The target is a DUF1330 domain-containing protein: MSAYIIFDIEVHDQRGYEEYRRLGAPTLATYGGRFLVRGGEAHTIEGSWSPKRVIVLEFDSISQARAWHQSAEYQAAREIRDRTAHSVGIIVQGT

The starting antibody Fv, with heavy (HC) and light (LC) chains each numbered sequentially: VH: QVQLQESGAELMKPGASVKLSCKTSGYNFLDFPIEWLKQRPGHGLEWVGEIDLELKTTKYNEKFKGRATFTADTSSNMAYMQLSSLTTEDSAIYYCARLFELVIPGFGYWGQGTSVTVSS VL: DIVMTQSPSSLSVSAGEKVTLSCKSSQSLYNSNFKENLLAWYQQKPGQAPKLLIYGASNRASGVPDRFTGSGSGTDFTLTISSVQAEDLAVYYCQNLYDTPYTFGAGTKLELK

Structure prediction before any mutation:
């Protein structure tokens, strides 16, 4: 059963965020991660949530999703994202 | 294999606009920005700018700002550069290019070039 | 804008000779996030698009012969061809990839005697 990581990211340093993307995106392959949504247009249908940049990643399992997120190579890229953007994220078990 | 295929030669008059195309294949179009470059005979290479297809952002060399416009059609893997208010100084070969890899930049893949001639 | 200065502007050599091409930038090209000097070298033959030789100052692109070596850091960079061959006759460009605009040097033309 697939698992998903969902981020909602508000970028405040565009140049630094671009560097994060370039370092971070290649780290997915080792863990079988793949993009389903890469900042696509988001439309609020209920509530007052106003998402900025939504990312949806798909993995073969929660274990793979968690391993990627905790990996040394992704965490190095994440340091740049933490300086250049505000992010919230979850792992979700698929059906 | 990654390929960038550019549109054919253009003969233009001063003051006109031209729209150049770059068809990509062999990779996921959203994974890399498309770079645009100009080369005049005897003047070397100039970076015109780039379009980032994931972030939906553009960056322009200030020398071309207001005259160059980058667009893309993700359904056809096509990138476009429109250059307006042409002068004879715009006569050049124009390239589209892509980074060799994401982490360390270098333009590893190039179109064959499109010749634009602007004559009065 | 970062100014890229190449020397010499042209160079005439015999096959088998070692050549050294210089590229200097008006400011450091070192990026601490990538831990690399963001400098590329290109080879361009008449009627062809440029070909990437070196990126990150010293990384050889795939398919580029071992006789091509990039070196240097900060503001001073060198492309070395250890034993020039006939197919190496071209113009060589360096490029800043540190900050926009991504400027090029004026090129060095390599000719055979």
């Amino acid at each position: 059963m697939s698992a998903y990581i969902i981020f909602d990211i508000e970028v405040h340093d565009q140049r630094g965020y671009e560097e994060y993307r370039r370092l971070g995106a290649p780290t997915l392959a080792t863990y079988g991660g793949r993009f389903l949504v890469r900042g696509g247009e988001a439309h609020t249908i209920e509530g007052s949530w106003s998402p900025k940049r939504v990312i949806v990643l798909e993995f073969d399992s929660i274990s793979q999703a968690r391993a990627w997120h905790q990996s040394a190579e992704y965490q190095a890229a994440r340091e740049i994202r933490d300086r250049t953007a505000h992010s919230v994220g979850i792992i979700v078990q698929g059906t | 294999q990654v390929q960038l295929q550019e549109s054919g030669a253009e003969l233009m008059k001063p003051g006109a606009s031209v729209k150049l195309s770059c068809k990509t294949s062999g990779y996921n179009f959203l994974d890399f920005p498309i770079e645009w470059l100009k080369q005049r005979p005897g003047h070397g290479l100039e970076w015109v700018g780039e379009i980032d297809l994931e972030l939906k952002t553009t960056k322009y060399n200030e020398k071309f700002k207001g005259r160059a416009t980058f667009t893309a059609d993700t359904s056809s893997n096509m990138a476009y550069m429109q250059l307006s208010s042409l002068t004879t100084e715009d006569s050049a070969i124009y390239y589209c290019a892509r980074l060799f890899e994401l982490v360390i930049p270098g333009f590893g893949y190039w179109g064959q070039g499109t010749s634009v001639t602007v004559s009065s | 804008d970062i100014v890229m200065t190449q020397s010499p502007s042209s160079l005439s050599v015999s096959a088998g000779e070692k050549v050294t091409l210089s590229c200097k930038s008006s400011q450091s090209l070192y990026n601490s996030n990538f831990k690399e000097n963001l400098l590329a070298w290109y080879q361009q033959k008449p009627g062809q698009a440029p070909k990437l030789l070196i990126y990150g100052a010293s990384n050889r692109a795939s398919g580029v012969p071992d006789r091509f070596t990039g070196s240097g850091s900060g503001t001073d960079f060198t492309l070395t061809i250890s034993s020039v061959q006939a197919e190496d006759l071209a113009v060589y460009y360096c490029q800043n990839l540190y900050d926009t605009p991504y400027t090029f040097g004026a090129g060095t033309k390599l000719e055979l005697k």

All structures and binding effects described here are computed predictions, not experimental measurements.

What happens with HC L30→Y, LC F34→V, LC Y98→N and LC D99→I? HC L30 grazes target R38, LC F34 lies against target E19, R22 and L23, and LC Y98 and D99 hold target R15 by a backbone hydrogen bond and a salt bridge.

Result: The variant is predicted to impair binding severely, so the start remains the working design. No reliable pose emerges. Lost aromatic packing and charge pairing are plausible causes.

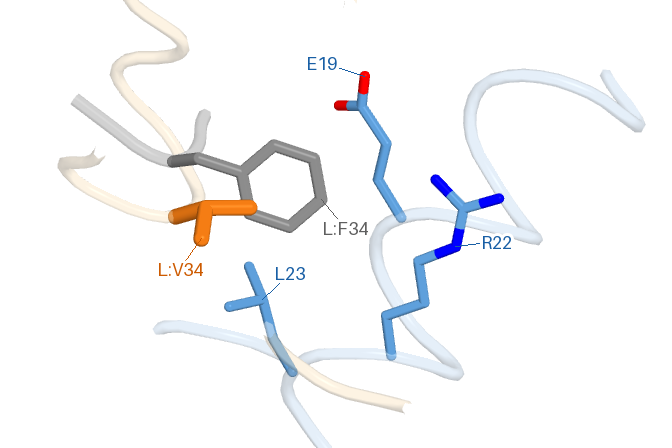
LC F34→V beside target E19, R22 and L23, with the old side chain gray, the new one orange and target residues blue. Here and below, any dashes link polar atoms that lie close in one sampled model; the description keeps to bonds found in a majority of the models.

What about HC V103→T and F107→L in CDR-H3? HC V103 brushes target R22, L23 and P26, while HC F107 has no lasting target contact.

Result: The pair is predicted to improve binding and enters the working design. HC T103 packs against target L23, and HC L107 stays off the target. The loop may fit the helix better, though neither substitution is tested alone.

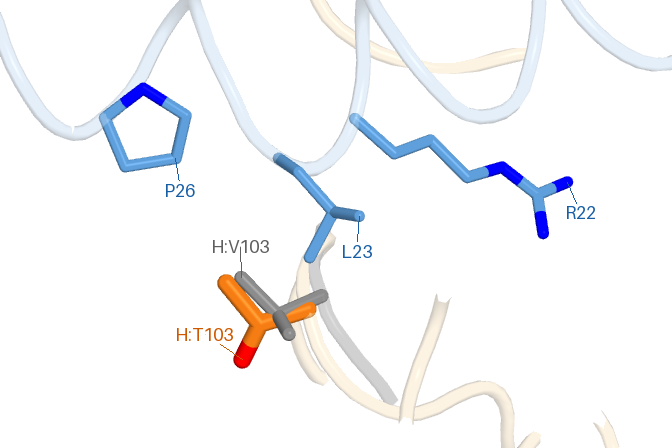
HC V103→T with target R22, L23 and P26.

How do HC D52→L, L55→I and L99→D fare with LC D99→Y? HC D52 pairs with target R21 near the like-charged E18, and HC L55 rests on target Y17, E18, R21 and R53. HC L99 and LC D99 skim target R22 and R15, respectively.

Result: They are predicted to destabilize the complex greatly and are dropped. The pose is uncertain, but removing the acid facing target R21 may contribute.

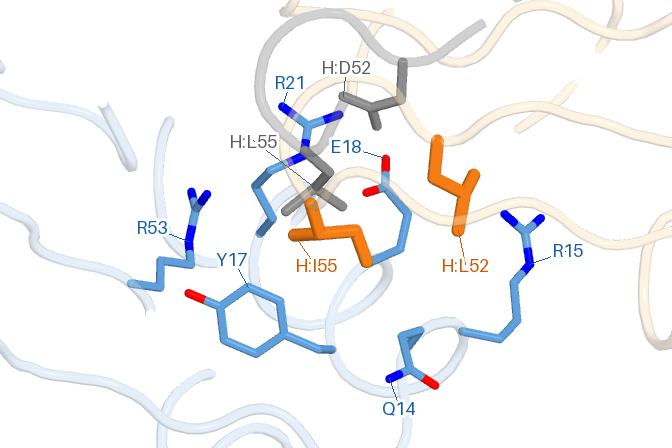
HC L55→I and D52→L near target Y17, E18, R21 and R53.

What if HC L55→V comes with HC T57→Y? The leucine contacts target Y17, E18, R21 and R53, and the threonine just reaches target Q14 and E18.

Result: This is predicted to impair binding sharply, and the working design stands. With no dependable pose, one can only suggest that valine is too short or tyrosine too bulky.

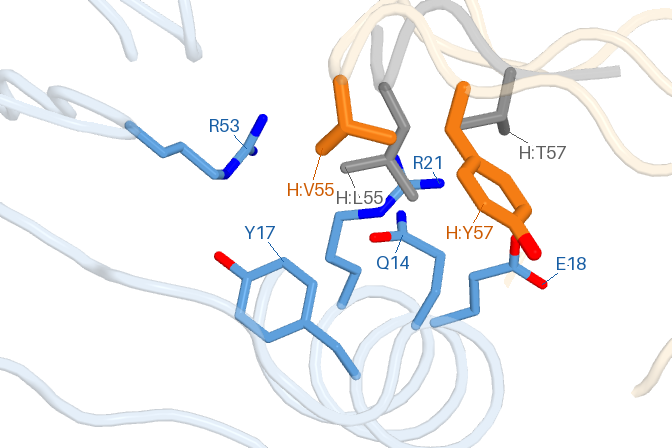
HC L55→V and T57→Y with target Q14, Y17, E18, R21 and R53.

What do LC F34→W and Y98→N do? LC F34 covers target E19, R22 and L23, and LC Y98 makes a backbone hydrogen bond with target R15.

Result: The pair is predicted to destabilize the complex strongly and is discarded. Its placement is unresolved. Tryptophan may crowd the helix, or the cause may be LC Y98→N, shared with the first variant.

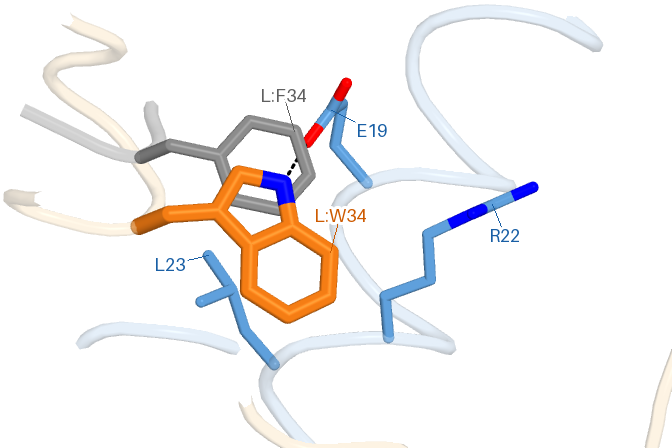
LC F34→W beside target E19, R22 and L23.

What comes of HC F100→K, at a CDR-H3 position with no persistent target contact?

Result: It is predicted to stabilize the complex and is carried forward. Lysine makes no lasting contact either, so the contacts do not explain the gain.

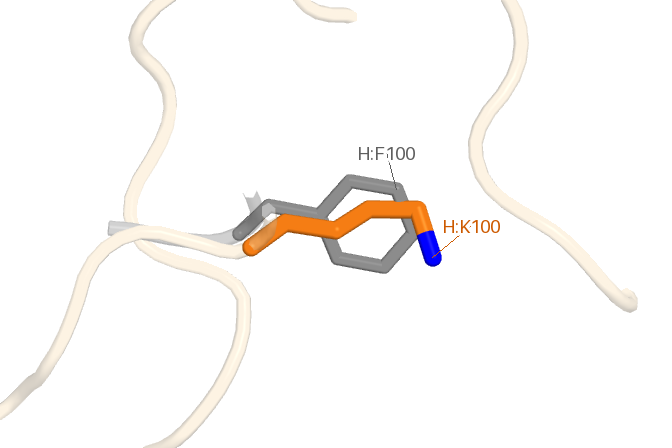
HC F100→K, with no target residue close enough to draw.

How does HC D52→W fare, replacing the aspartate that forms a salt bridge with target R21?

Result: It is predicted to impair binding severely, so aspartate stays. The antibody adopts a different pose, with tryptophan against target Q14, R15 and E18. A large neutral ring apparently cannot replace the compact charge pair.

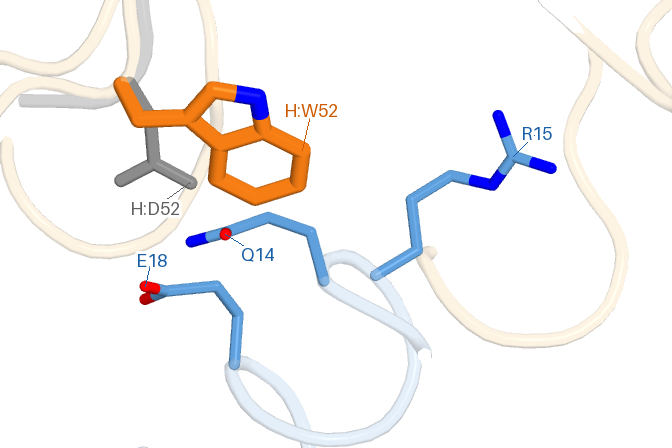
HC D52→W with target Q14, R15 and E18, the old binder overlaid on the new pose.

What about HC D31→W and P33→E in CDR-H1? HC D31 forms a salt bridge with target R38, and HC P33 lightly touches target R22.

Result: Binding is predicted to stay about the same, and neither is kept. HC W31 packs against target F35 and R38, while HC E33 pairs with target R21 but approaches the acidic E18. HC L55 and T57 engage target Q14, but CDR-H2 loses packing on target E18 and R21. Gains and losses may cancel.

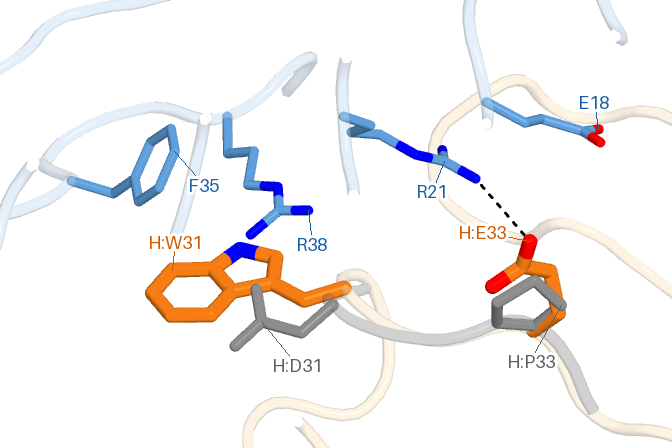
HC D31→W and P33→E with target E18, R21, F35 and R38, the old binder overlaid on the new pose.

What does HC L55→G do, where leucine now lies against target E18, R21 and R53?

Result: This substitution alone is predicted to destabilize the complex greatly, and leucine is retained. No trustworthy pose is found. Glycine removes the packing side chain and may also loosen CDR-H2.

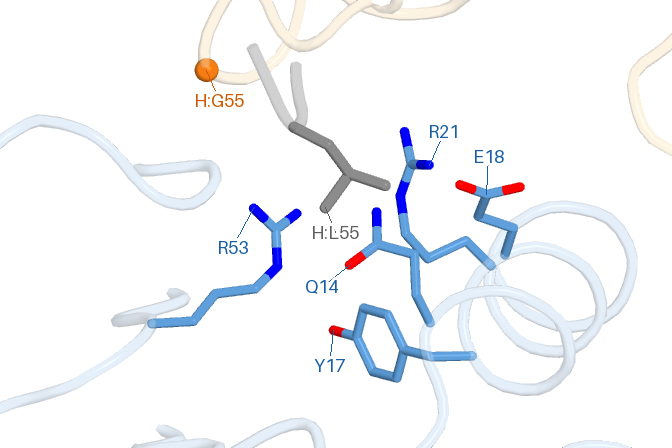
HC L55→G overlaid on the earlier pose, near target Y17, E18, R21 and R53.

And HC L99→T, where leucine only grazes target R22?

Result: It is predicted to impair binding strongly and is set aside. Threonine makes no steady target contact. HC K56 gains a hydrogen bond to the target G39 backbone, but HC E54, L102 and T103 lose packing on target R21, R22 and L23, respectively. Leucine may therefore brace the contacting loops.

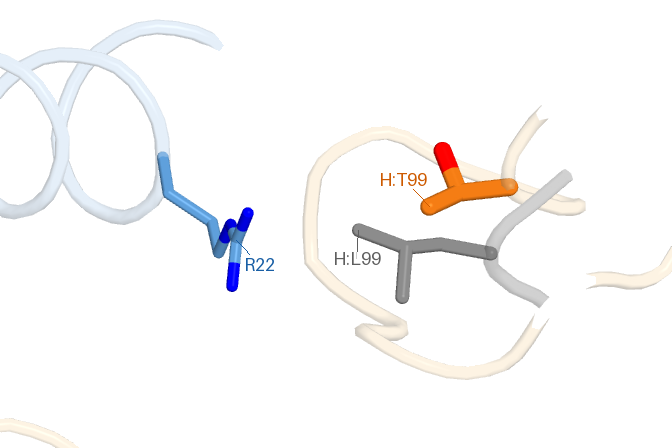
HC L99→T near target R22.

What happens with HC D52→F and L99→I? The aspartate pairs with target R21, and the leucine brushes target R22.

Result: The variant is predicted to destabilize the complex and is not adopted. In a changed pose, HC F52 meets target Q14, R15 and E18, and HC I99 meets target R15. As with tryptophan, new packing seems not to repay the lost salt bridge, though isoleucine may share the blame.

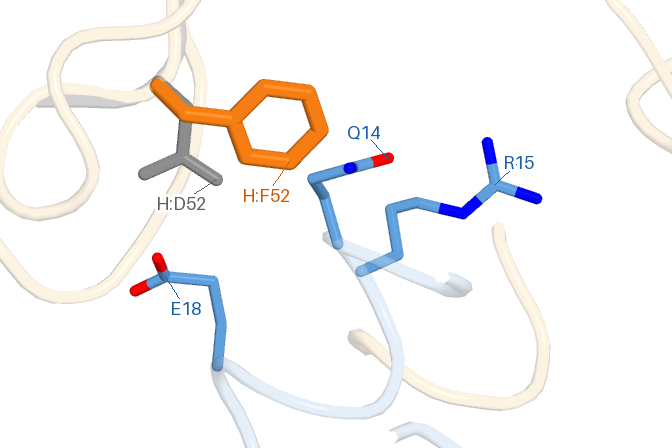
HC D52→F with target Q14, R15 and E18, the old binder overlaid on the new pose.

How do HC F29→I and L30→I fare? HC F29 has no regular target contact, while HC L30 now packs against target R38.

Result: Together they are predicted to improve binding, and both join the working design. HC I29 stays off the target, and HC I30 only skims target R38. Hydrogen bonds involving backbone appear elsewhere: HC E54 to target R53, HC K56 to target G39 and HC L102 to target R22. The benefit may come from neighboring loops settling.

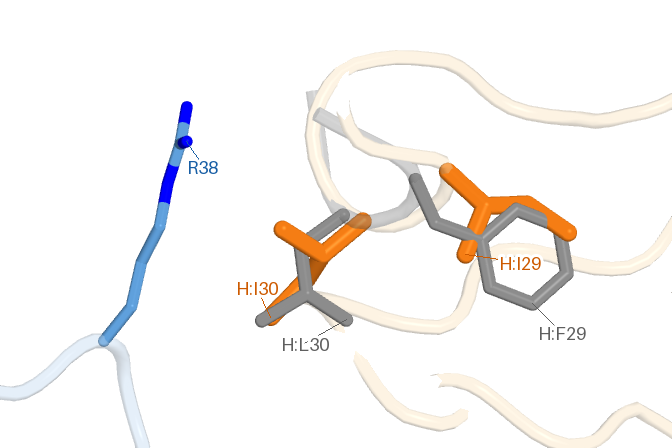
HC L30→I and F29→I near target R38.

What about HC N28→D, D31→E and F32→Y with LC A61→D? Of these, only HC D31 steadily contacts the target, through its salt bridge with R38.

Result: The set is predicted to stabilize the complex and is kept. HC E31 merely grazes target R38, the other three make no lasting contact, and HC T103 gains packing on target P26. Added negative charge may suit this arginine-rich site, but no single substitution can be credited.

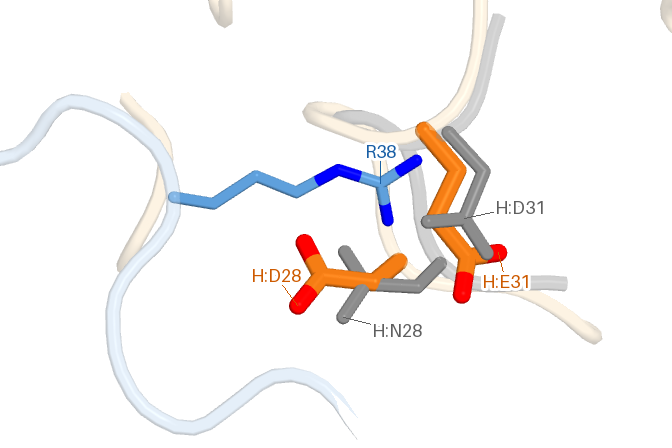
HC D31→E and N28→D near target R38.

What do HC D52→R and LC D99→N do? These aspartates form salt bridges with target R21 and R15, respectively.

Result: They are predicted to impair binding severely, leaving the working design unchanged. The pose is unreliable, but both charge pairs are presumably lost, and the new arginine may repel target R21.

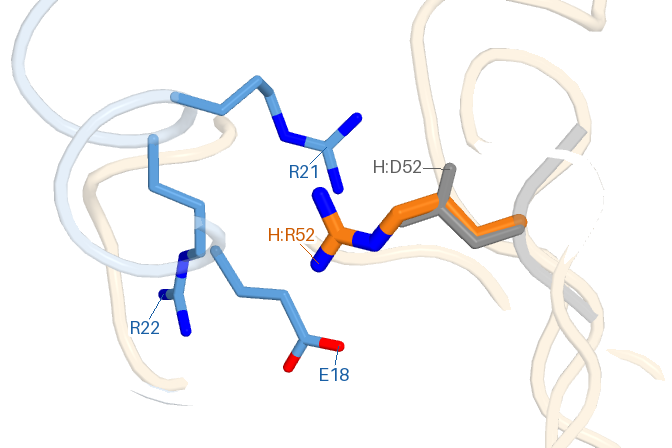
HC D52→R overlaid on the earlier pose, with target E18, R21 and R22.

How do HC E31→Y and L102→V fare with LC F34→L and D99→N? HC E31 brushes target R38, and HC L102 packs against target R22 and P26, with a backbone hydrogen bond to the former. LC F34 covers target E19, R22 and L23, and LC D99 pairs with target R15.

Result: The combination is predicted to destabilize the complex greatly and is dropped. No clear pose forms. Smaller side chains along the helix and the missing acid could each contribute.

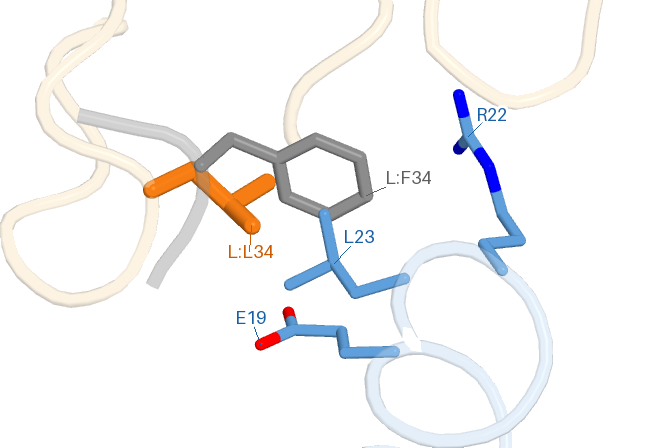
LC F34→L overlaid on the earlier pose, with target E19, R22 and L23.

The best design carries HC N28→D, F29→I, L30→I, D31→E, F32→Y, F100→K, V103→T and F107→L, plus LC A61→D. It is predicted to bind far better than the start: VH: QVQLQESGAELMKPGASVKLSCKTSGYDIIEYPIEWLKQRPGHGLEWVGEIDLELKTTKYNEKFKGRATFTADTSSNMAYMQLSSLTTEDSAIYYCARLKELTIPGLGYWGQGTSVTVSS VL: DIVMTQSPSSLSVSAGEKVTLSCKSSQSLYNSNFKENLLAWYQQKPGQAPKLLIYGASNRDSGVPDRFTGSGSGTDFTLTISSVQAEDLAVYYCQNLYDTPYTFGAGTKLELK

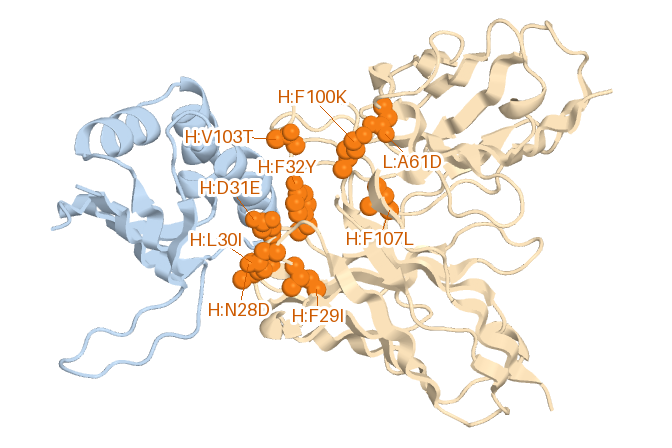
The final complex, with the target pale blue, the binder pale orange and side chains that differ from the start as orange spheres.

The predictions favor acids facing the target's arginines: HC D52 at R21, HC E54 among R21, R38 and R53, and LC D99 at R15. HC K59 complements target E18, while the LC N31 and N33 amides hydrogen-bond to target E19. Along the helix, the favored packing comes from leucines at HC 55 and 102, threonine at HC 103 and phenylalanine at LC 34, with HC L99 as likely support.

The clearest things to avoid are a bulky ring at HC 52, glycine at HC 55 and threonine at HC 99. Replacing LC F34, Y98 or D99 is also disfavored, though only tested in combinations. The predicted gains come from preserving this core while adjusting its surroundings, chiefly in CDR-H1 and CDR-H3.